A phenylalanine on a helix of the target, an arsenate reductase (glutaredoxin) from Cytophagia, offered its ring to the nanobody studied here. Around it lay leucines, prolines and serines, along with several acidic side chains.

Target sequence: MITIYGIPACNTMKKAFDFLKNQSVSYEFHDYKKKSISPETLSLFLEKLGPATVLNKNGSTYKQLDDDTKKSLENPDSLFEFLQQKTSAIKRPILVDGERILAGFDEEKMHAWLNK

Starting nanobody: EVQLVESGGGLVQPGGSLRLSCAASGFTFSKSIMGWFRQAPGQEREFVAWISKSDGNAYYSDSAKGRFTISRDNAKNTVYLQMNSLKPEDTGVYFCAKFDISSSSFRLLYSWGQGTQVTVSS

The predicted pose of the binder on its target:
């Protein structure tokens, strides 16, 4: 079972949903804002994708932080807590199917990932 | 040495309530994510609830949501699980857990208590 993580009102998420529908792919959606994220799921993201991929430095949630706070996020425990508290700073979409994981939406990469 | 000691288990009728406690020592409790898991005979250990470092952020399994409440008292180094509206399906050994994040891999590392038995039966 494929689970797609993100926020539903995001343009990139809409493209991902449309692509999955067009490929007739069955999936469950996990809304970060409504369900938060479990420690196990966030650990999986950070382990498999790395903090540079998982932390969305391009959004307002990260950009509004002062420099001392941004520096503190280099510490794994601080980053983990921050992402649990501010799930809007987590990369979206993230797709998980068992041990397989894909971050972001790129039509060619997602097509290849779905067919492996 | 991390020590987690669960208590408060017992035999209760369906619809009853129990409050589990987990006394923690050997680490900085206020800086740790804590949780509860359970295991029925012949089954794998399953997630019940976790609580962040602050008492305000908790996450529950579907089976626990609405019936169970996790809380913590950082002054007493104790995490609690209030279980209401208990069902026979809730029977099992309940384990307190401490989550650590590996600095090299971000993998969760669990420290477990010995467990306390909860039996829901008429």
């Amino acid at each position: 079972m494929i689970t797609i993580y993100g926020i539903p009102a995001c343009n990139t998420m809409k493209k991902a949903f449309d692509f999955l529908k067009n490929q007739s792919v069955s999936y469950e959606f996990h809304d970060y804002k409504k369900k938060s994220i479990s420690p196990e799921t966030l650990s999986l993201f950070l382990e498999k994708l790395g903090p540079a991929t998982v932390l969305n430095k391009n959004g307002s949630t990260y950009k509004q932080l002062d420099d001392d706070t941004k520096k503190s996020l280099e510490n794994p425990d601080s980053l983990f807590e921050f992402l649990q508290q501010k799930t809007s700073a987590i990369k979206r979409p993230i797709l998980v199917d068992g041990e397989r994981i894909l971050a972001g939406f790129d039509e060619e990469k997602m097509h290849a990932w779905l067919n492996k | 040495e991390v020590q987690l000691v669960e208590s408060g288990g017992g035999l209760v009728q369906p619809g009853g309530s129990l409050r589990l406690s987990c006394a923690a020592s050997g680490f900085t409790f206020s800086k740790s994510i804590m949780g509860w898991f359970r295991q029925a005979p012949g089954q794998e250990r399953e997630f019940v609830a976790w609580i962040s470092k602050s008492d305000g952020n908790a996450y529950y399994s579907d089976s626990a949501k609405g019936r169970f409440t996790i809380s913590r008292d950082n002054a007493k180094n104790t995490v609690y699980l209030q279980m209401n509206s208990l069902k026979p399906e809730d029977t099992g050994v309940y384990f307190c857990a401490k989550f650590d994040i590996s600095s090299s891999s971000f993998r969760l590392l669990y420290s477990w208590g010995q467990g306390t038995q909860v039996t829901v039966s008429s």

Every structure and binding outcome below was computed, and nothing was measured. Residues are numbered sequentially along each chain, without an antibody numbering scheme.

That phenylalanine, target F80, met binder I33 in CDR1 and I101 in CDR3. Other CDR3 residues covered the target helix running through P39 and E47, while CDR2 reached target S38, P39, E81 and Q84. Each candidate was compared with the parent sequence, meaning the best design up to that point.

## Candidate 1: K53R+I101L

Binder K53, in CDR2, formed a salt bridge with target E81, and I101 rested on target F80. The candidate was predicted to bind worse and could not be placed reliably on the target. Both replacements kept the original chemical class, so shape may have mattered, but neither could be blamed individually.

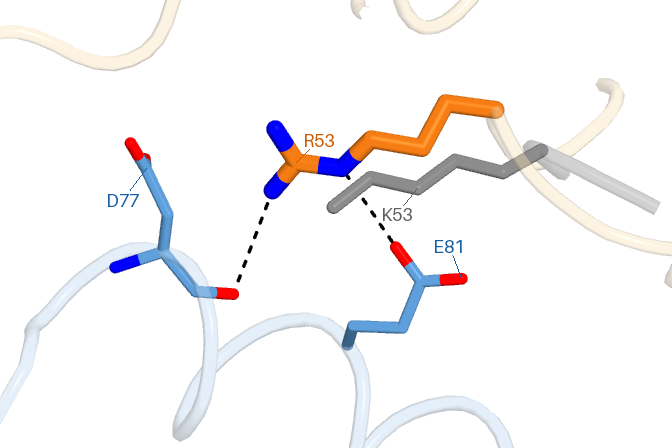
K53R near target D77 and E81, with the old side chain in gray, the new one in orange and target residues in blue. These views use one predicted model apiece and draw its polar contacts as dashes; some don't hold up in repeat predictions, and the text doesn't count them.

## Candidate 2: S103K

In CDR3, binder S103 only grazed target P76. Lysine there ranked lower than the parent sequence. No dependable pose emerged, leaving the loss unexplained by contacts.

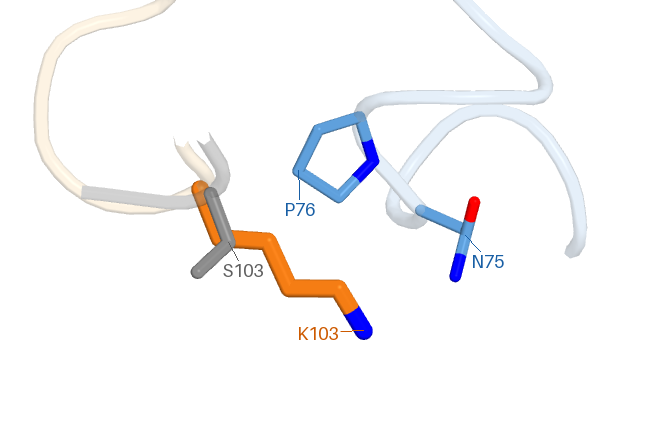
S103K beside target N75 and P76.

## Candidate 3: F106Y+R107H

Binder F106, in CDR3, nestled among target L46, P51, P76 and L79 and made a backbone hydrogen bond to S43. Its neighbour R107 formed a salt bridge with target E47. The pair was predicted to be tolerated, with no clear gain, and was not kept.

Y106 preserved the phenylalanine's contacts, while H107 packed against E47 and hydrogen-bonded to it. The retained ring and new polar contacts plausibly did much the same job as before.

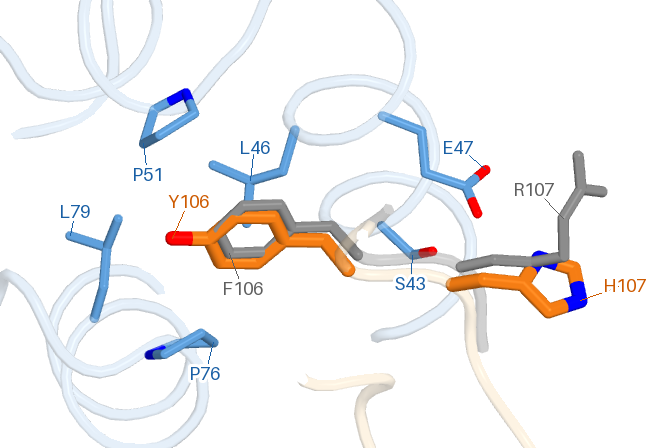
F106Y+R107H with target S43, L46, E47, P51, P76 and L79.

## Candidate 4: I33Q+F106W

Binder I33 lay against target F80, and F106 occupied the patch of leucines and prolines. This candidate came out ahead in the prediction and became the parent sequence.

Q33 touched both F80 and E81 of the target, and W106 kept the same partners as F106. Binder W50 lost its contact with target S38, and K53 lost its salt bridge. A larger ring might have covered the nonpolar patch better, and an amide might have suited the acidic surroundings of F80, but this comparison could not separate the two.

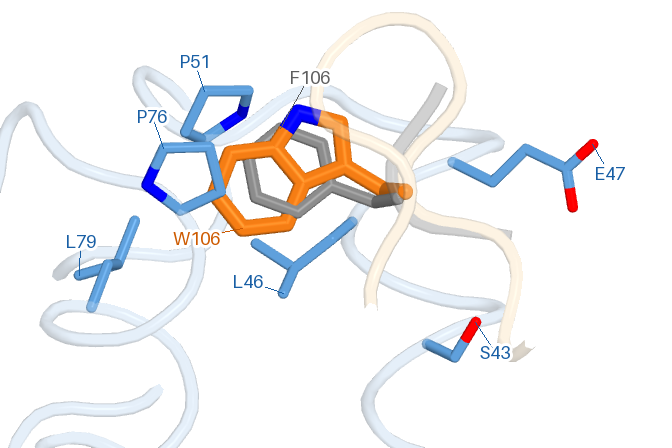
F106W among target S43, L46, E47, P51, P76 and L79.

## Candidate 5: L108Y

Binder L108, in CDR3, sat against target P39, E40 and S43, with a backbone hydrogen bond to S43. Tyrosine was expected to hurt binding.

Y108 lost P39 and the hydrogen bond, and the pose shifted. Binder W106 gained target F80, but Q33 parted from target E81, and Y59 from target I37 and S38. The longer side chain probably could not fit without displacing the nanobody.

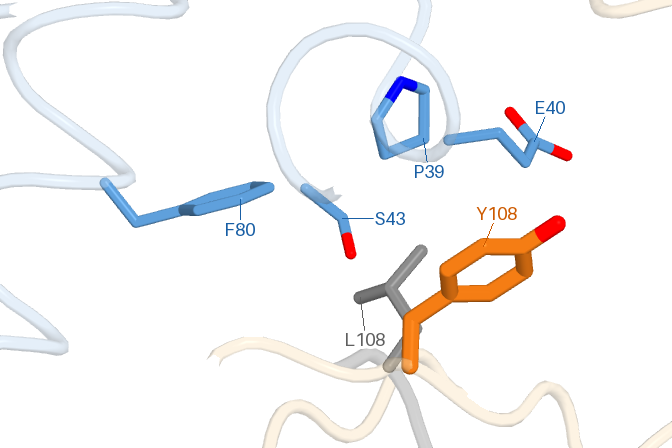
L108Y next to target P39, E40, S43 and F80.

## Candidate 6: Q33I

Binder Q33, which touched target F80 and E81, was returned to isoleucine while W106 stayed. The reversion ranked lower.

I33 reached only F80, and binder L108 lost its backbone hydrogen bond to target S43. This single replacement showed that glutamine contributed in its own right, perhaps because it could lie against the ring while presenting a polar end to the nearby acids.

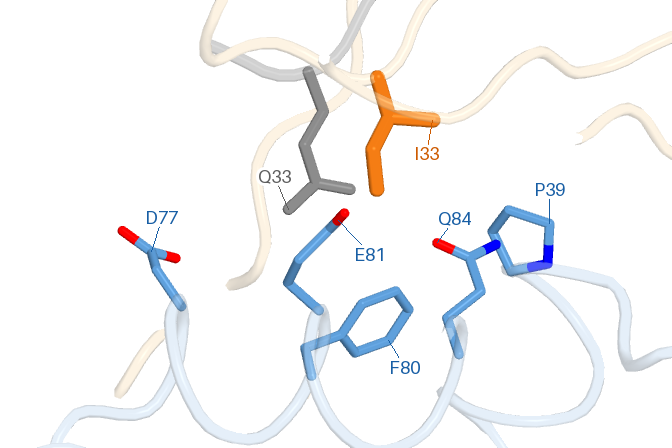
Q33I with target P39, D77, F80, E81 and Q84.

## Candidate 7: Y59R+W106R

Binder Y59, in CDR2, stretched along target S36, I37, S38 and P39, while W106 covered the nonpolar patch. With arginine at both positions, the nanobody was predicted to bind far worse, and its placement was uncertain. A charge among leucines and prolines was probably costly, although losing the tyrosine may also have mattered.

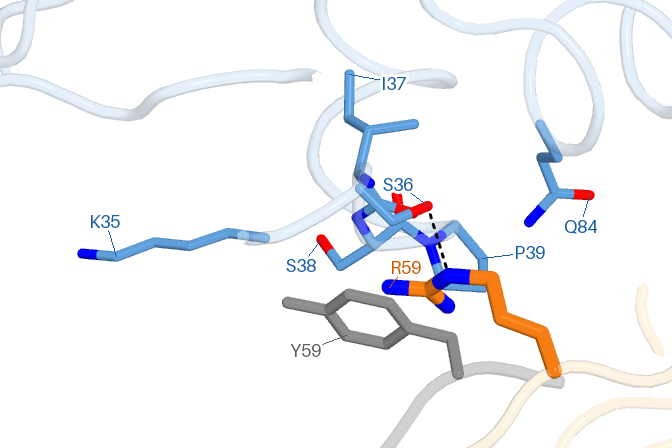
Y59R alongside target K35, S36, I37, S38, P39 and Q84.

## Candidate 8: W50M+W106N

Binder W50, in CDR2, contacted target P39 and Q84, and W106 contacted target L46, P51, P76 and L79. Replacing both tryptophans left the candidate far behind in the prediction, without a trustworthy pose. Two broad packing surfaces had gone, and small, polar asparagine seemed a poor match for the patch, but each replacement's share was unknown.

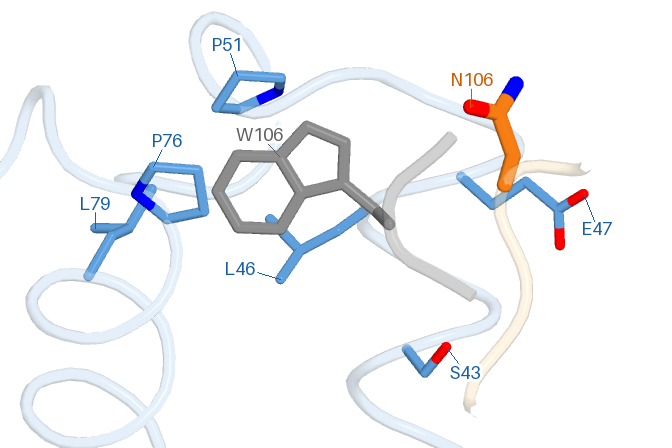
W106N laid onto the parent sequence's pose, with target S43, L46, E47, P51, P76 and L79.

## Candidate 9: L108F

Binder L108, resting on target P39, E40 and S43, was exchanged for phenylalanine. The candidate ranked about level with the parent sequence, which was retained.

F108 touched target P39, S43 and F80 but gave up E40 and the backbone hydrogen bond. Binder N57 gained contacts with target Q84 and Q85, and I101 with target D77, possibly balancing those losses. Since a ring could be accommodated here, tyrosine's difficulty likely came from its hydroxyl.

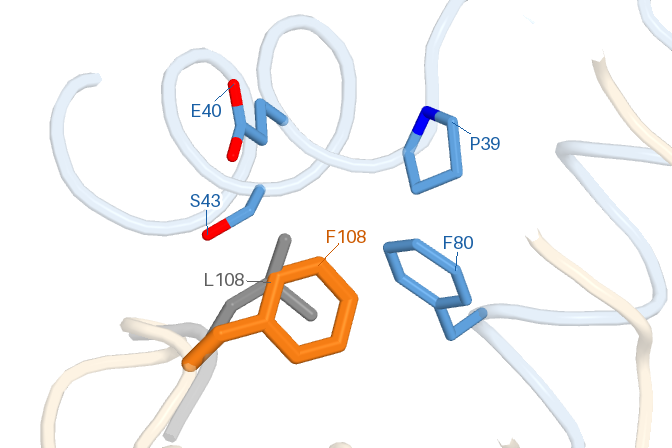
L108F against target P39, E40, S43 and F80.

## Candidate 10: I101F+S103V

Binder I101 leaned on target F80, and S103 lightly brushed target P76. Together the replacements were predicted to be damaging, and no reliable pose was found. Extra bulk may have crowded CDR3 or altered its shape, though there were no contacts to confirm this.

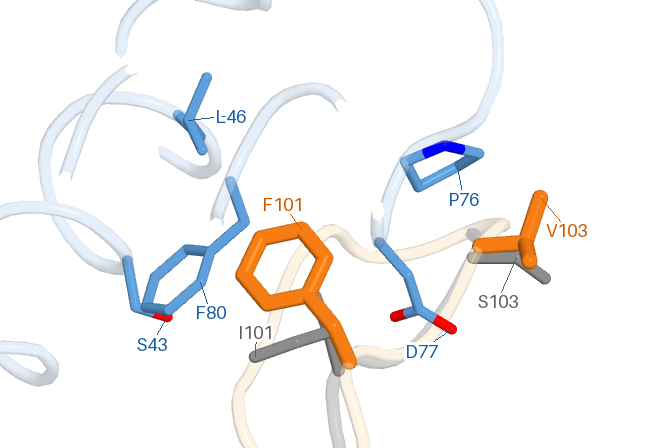
I101F+S103V near target S43, L46, P76, D77 and F80.

## Candidate 11: L108N

Asparagine took the place of binder L108, which packed against target P39, E40 and S43. The candidate ranked far lower, and the complex could not be modelled with confidence. Asparagine is close to leucine in size but polar, suggesting that this position needed a nonpolar surface.

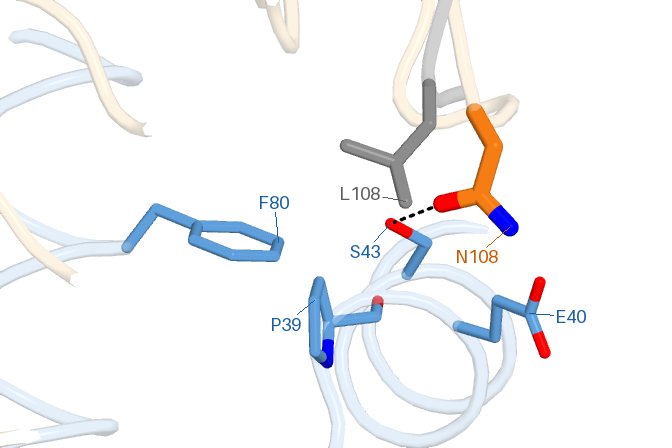
L108N with target P39, E40, S43 and F80.

## Candidate 12: I101L+W106I

Binder I101 touched target F80, and W106 spanned the leucines and prolines. The two aliphatic replacements were expected to hurt greatly, and they yielded no convincing pose. Hydrophobicity without a broad ring may have been insufficient at 106. However, I101L had also been present in candidate 1 and could have contributed to both losses.

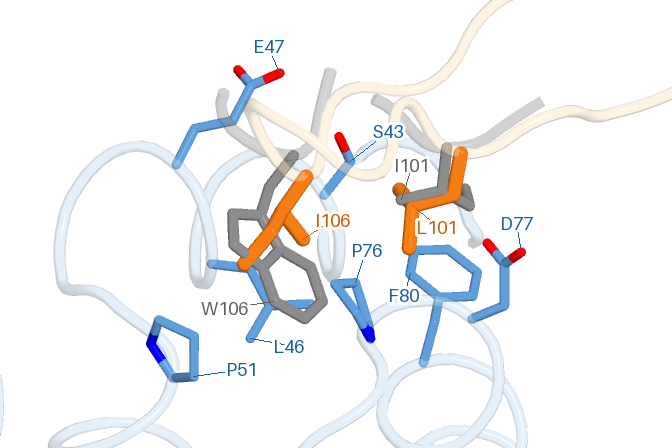
I101L+W106I among target S43, L46, E47, P51, P76, D77 and F80.

## Candidate 13: N57R+W106F

Binder N57, in CDR2, made only glancing contact with target E81, Q84 and Q85, while W106 sat on the nonpolar patch. The prediction was essentially unchanged, and neither replacement was carried forward.

R57 packed against target Q85, and F106 kept the tryptophan's partners. Target E81 gained a hydrogen bond from binder S54 but lost its packing with Q33. Both replacements might have been neutral, or their effects might have cancelled.

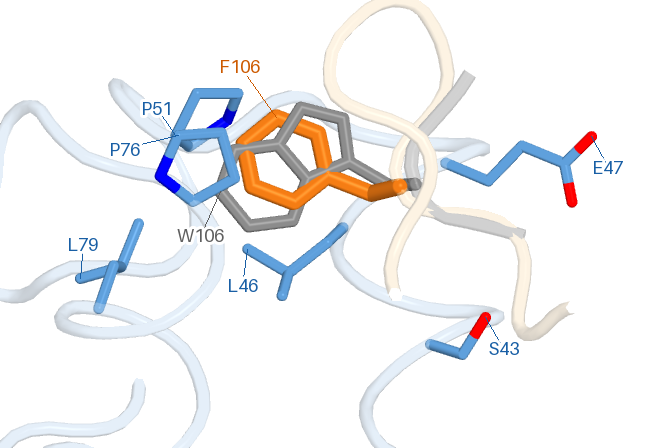
W106F with target S43, L46, E47, P51, P76 and L79.

## Candidate 14: K53R

In the parent sequence, binder K53 packed against target E81 and made a backbone hydrogen bond to it, without a salt bridge. With arginine, the candidate was predicted to bind far better and became the new parent sequence.

R53 kept those contacts, restored the salt bridge to E81, packed against target D77 and hydrogen-bonded to S78. Binder Q33 also gained a hydrogen bond to D77. Arginine's longer reach and broad guanidinium group probably let it engage several polar partners at once. The same replacement had been part of candidate 1, where I101L or the absence of Q33 and W106 may have masked its value.

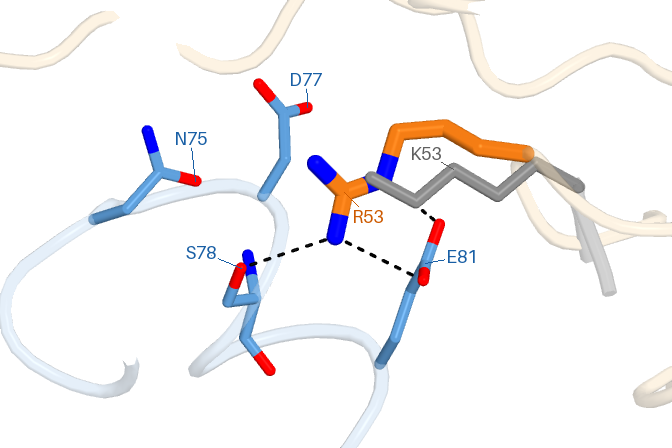
K53R beside target N75, D77, S78 and E81.

## Candidate 15: S103R+W106Y

Binder S103 scarcely reached target P76, one of the residues beneath W106. This pair came out about even in the prediction, so the parent sequence stayed.

R103 packed against P76 and formed a salt bridge with target D77, and Y106 held the existing patch contacts. Meanwhile, binder Q33 lost its hydrogen bonds to target D77 and E81. The new salt bridge may simply have displaced other polar contacts or offset the smaller ring.

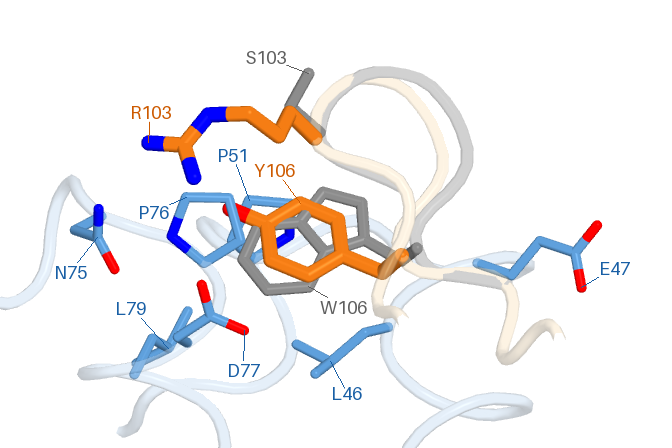
S103R+W106Y near target L46, E47, P51, N75, P76, D77 and L79.

## Candidate 16: S105T

Binder S105, in CDR3, had only marginal contact with target E47. Threonine was predicted to be tolerated without benefit and was not adopted. T105 remained just as peripheral, so its added methyl group apparently found little to touch.

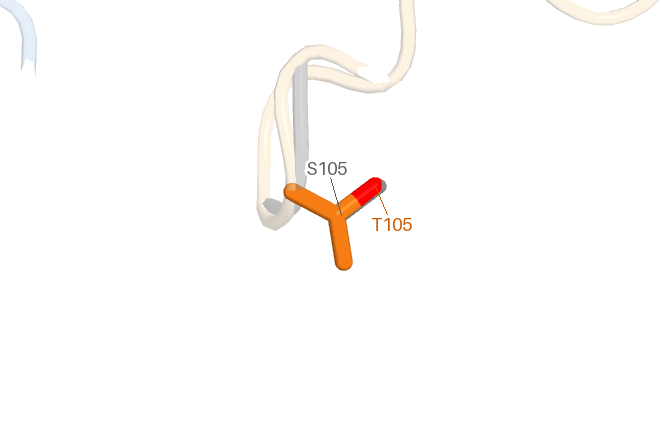
S105T, with no target residue close enough to be drawn.

## Candidate 17: W106F

Binder W106, lying on target L46, P51, P76 and L79, was returned to phenylalanine with no accompanying replacement. The candidate came out behind in the prediction.

F106 touched the same residues and kept the backbone hydrogen bond to target S43, but binder Q33 lost its hydrogen bond to target D77. Tryptophan may have covered the patch more fully and steadied neighbouring contacts. In candidates 13 and 15, the added arginines could have compensated for smaller rings.

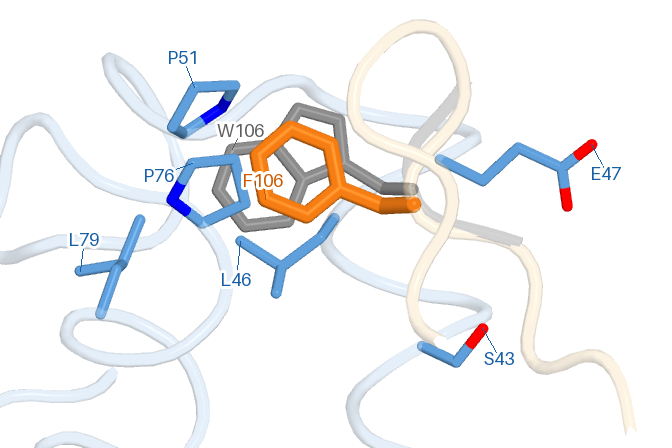
W106F facing target S43, L46, E47, P51, P76 and L79.

## The resulting design

Candidate 14 was the best overall. It carried I33Q+K53R+F106W, ranked far higher than the starting nanobody and had a confidently predicted interface.

Final sequence: EVQLVESGGGLVQPGGSLRLSCAASGFTFSKSQMGWFRQAPGQEREFVAWISRSDGNAYYSDSAKGRFTISRDNAKNTVYLQMNSLKPEDTGVYFCAKFDISSSSWRLLYSWGQGTQVTVSS

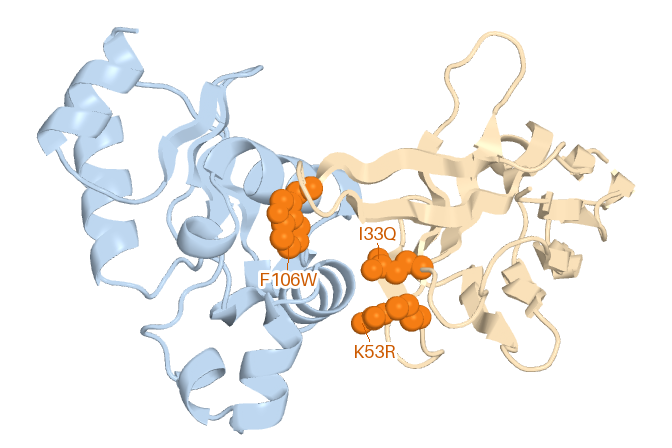
The whole final complex, with the target in pale blue, the binder in pale orange and the side chains that differ from the start as orange spheres.

## What the predictions favored

The predictions favored an aromatic ring at binder position 106, over target L46, P51, P76 and L79, with tryptophan ahead of phenylalanine in the direct comparison. At binder 108, facing target P39 and S43, they favored a nonpolar side chain, either leucine or phenylalanine. The acidic stretch around target D77 and E81 was best served by hydrogen-bond donors with reach: glutamine at binder 33 and, especially, arginine at 53.

Several original residues completed the modelled interface. Binder F47, W50, Y59 and F99 gathered around target P39, and binder I101 and W50 met target F80. Binder R107 paired with target E47, and Y110 hydrogen-bonded to target E40. None was replaced alone, so their individual importance remained uncertain.

The predictions argued against tyrosine or asparagine at 108 and lysine at 103. Every candidate that removed the ring at 106 or altered I101 also ranked lower, though always with a second replacement present. Overall, the favored binder kept broad nonpolar side chains on the target's leucines and prolines and directed its hydrogen-bond donors and positive charge toward the surrounding acids.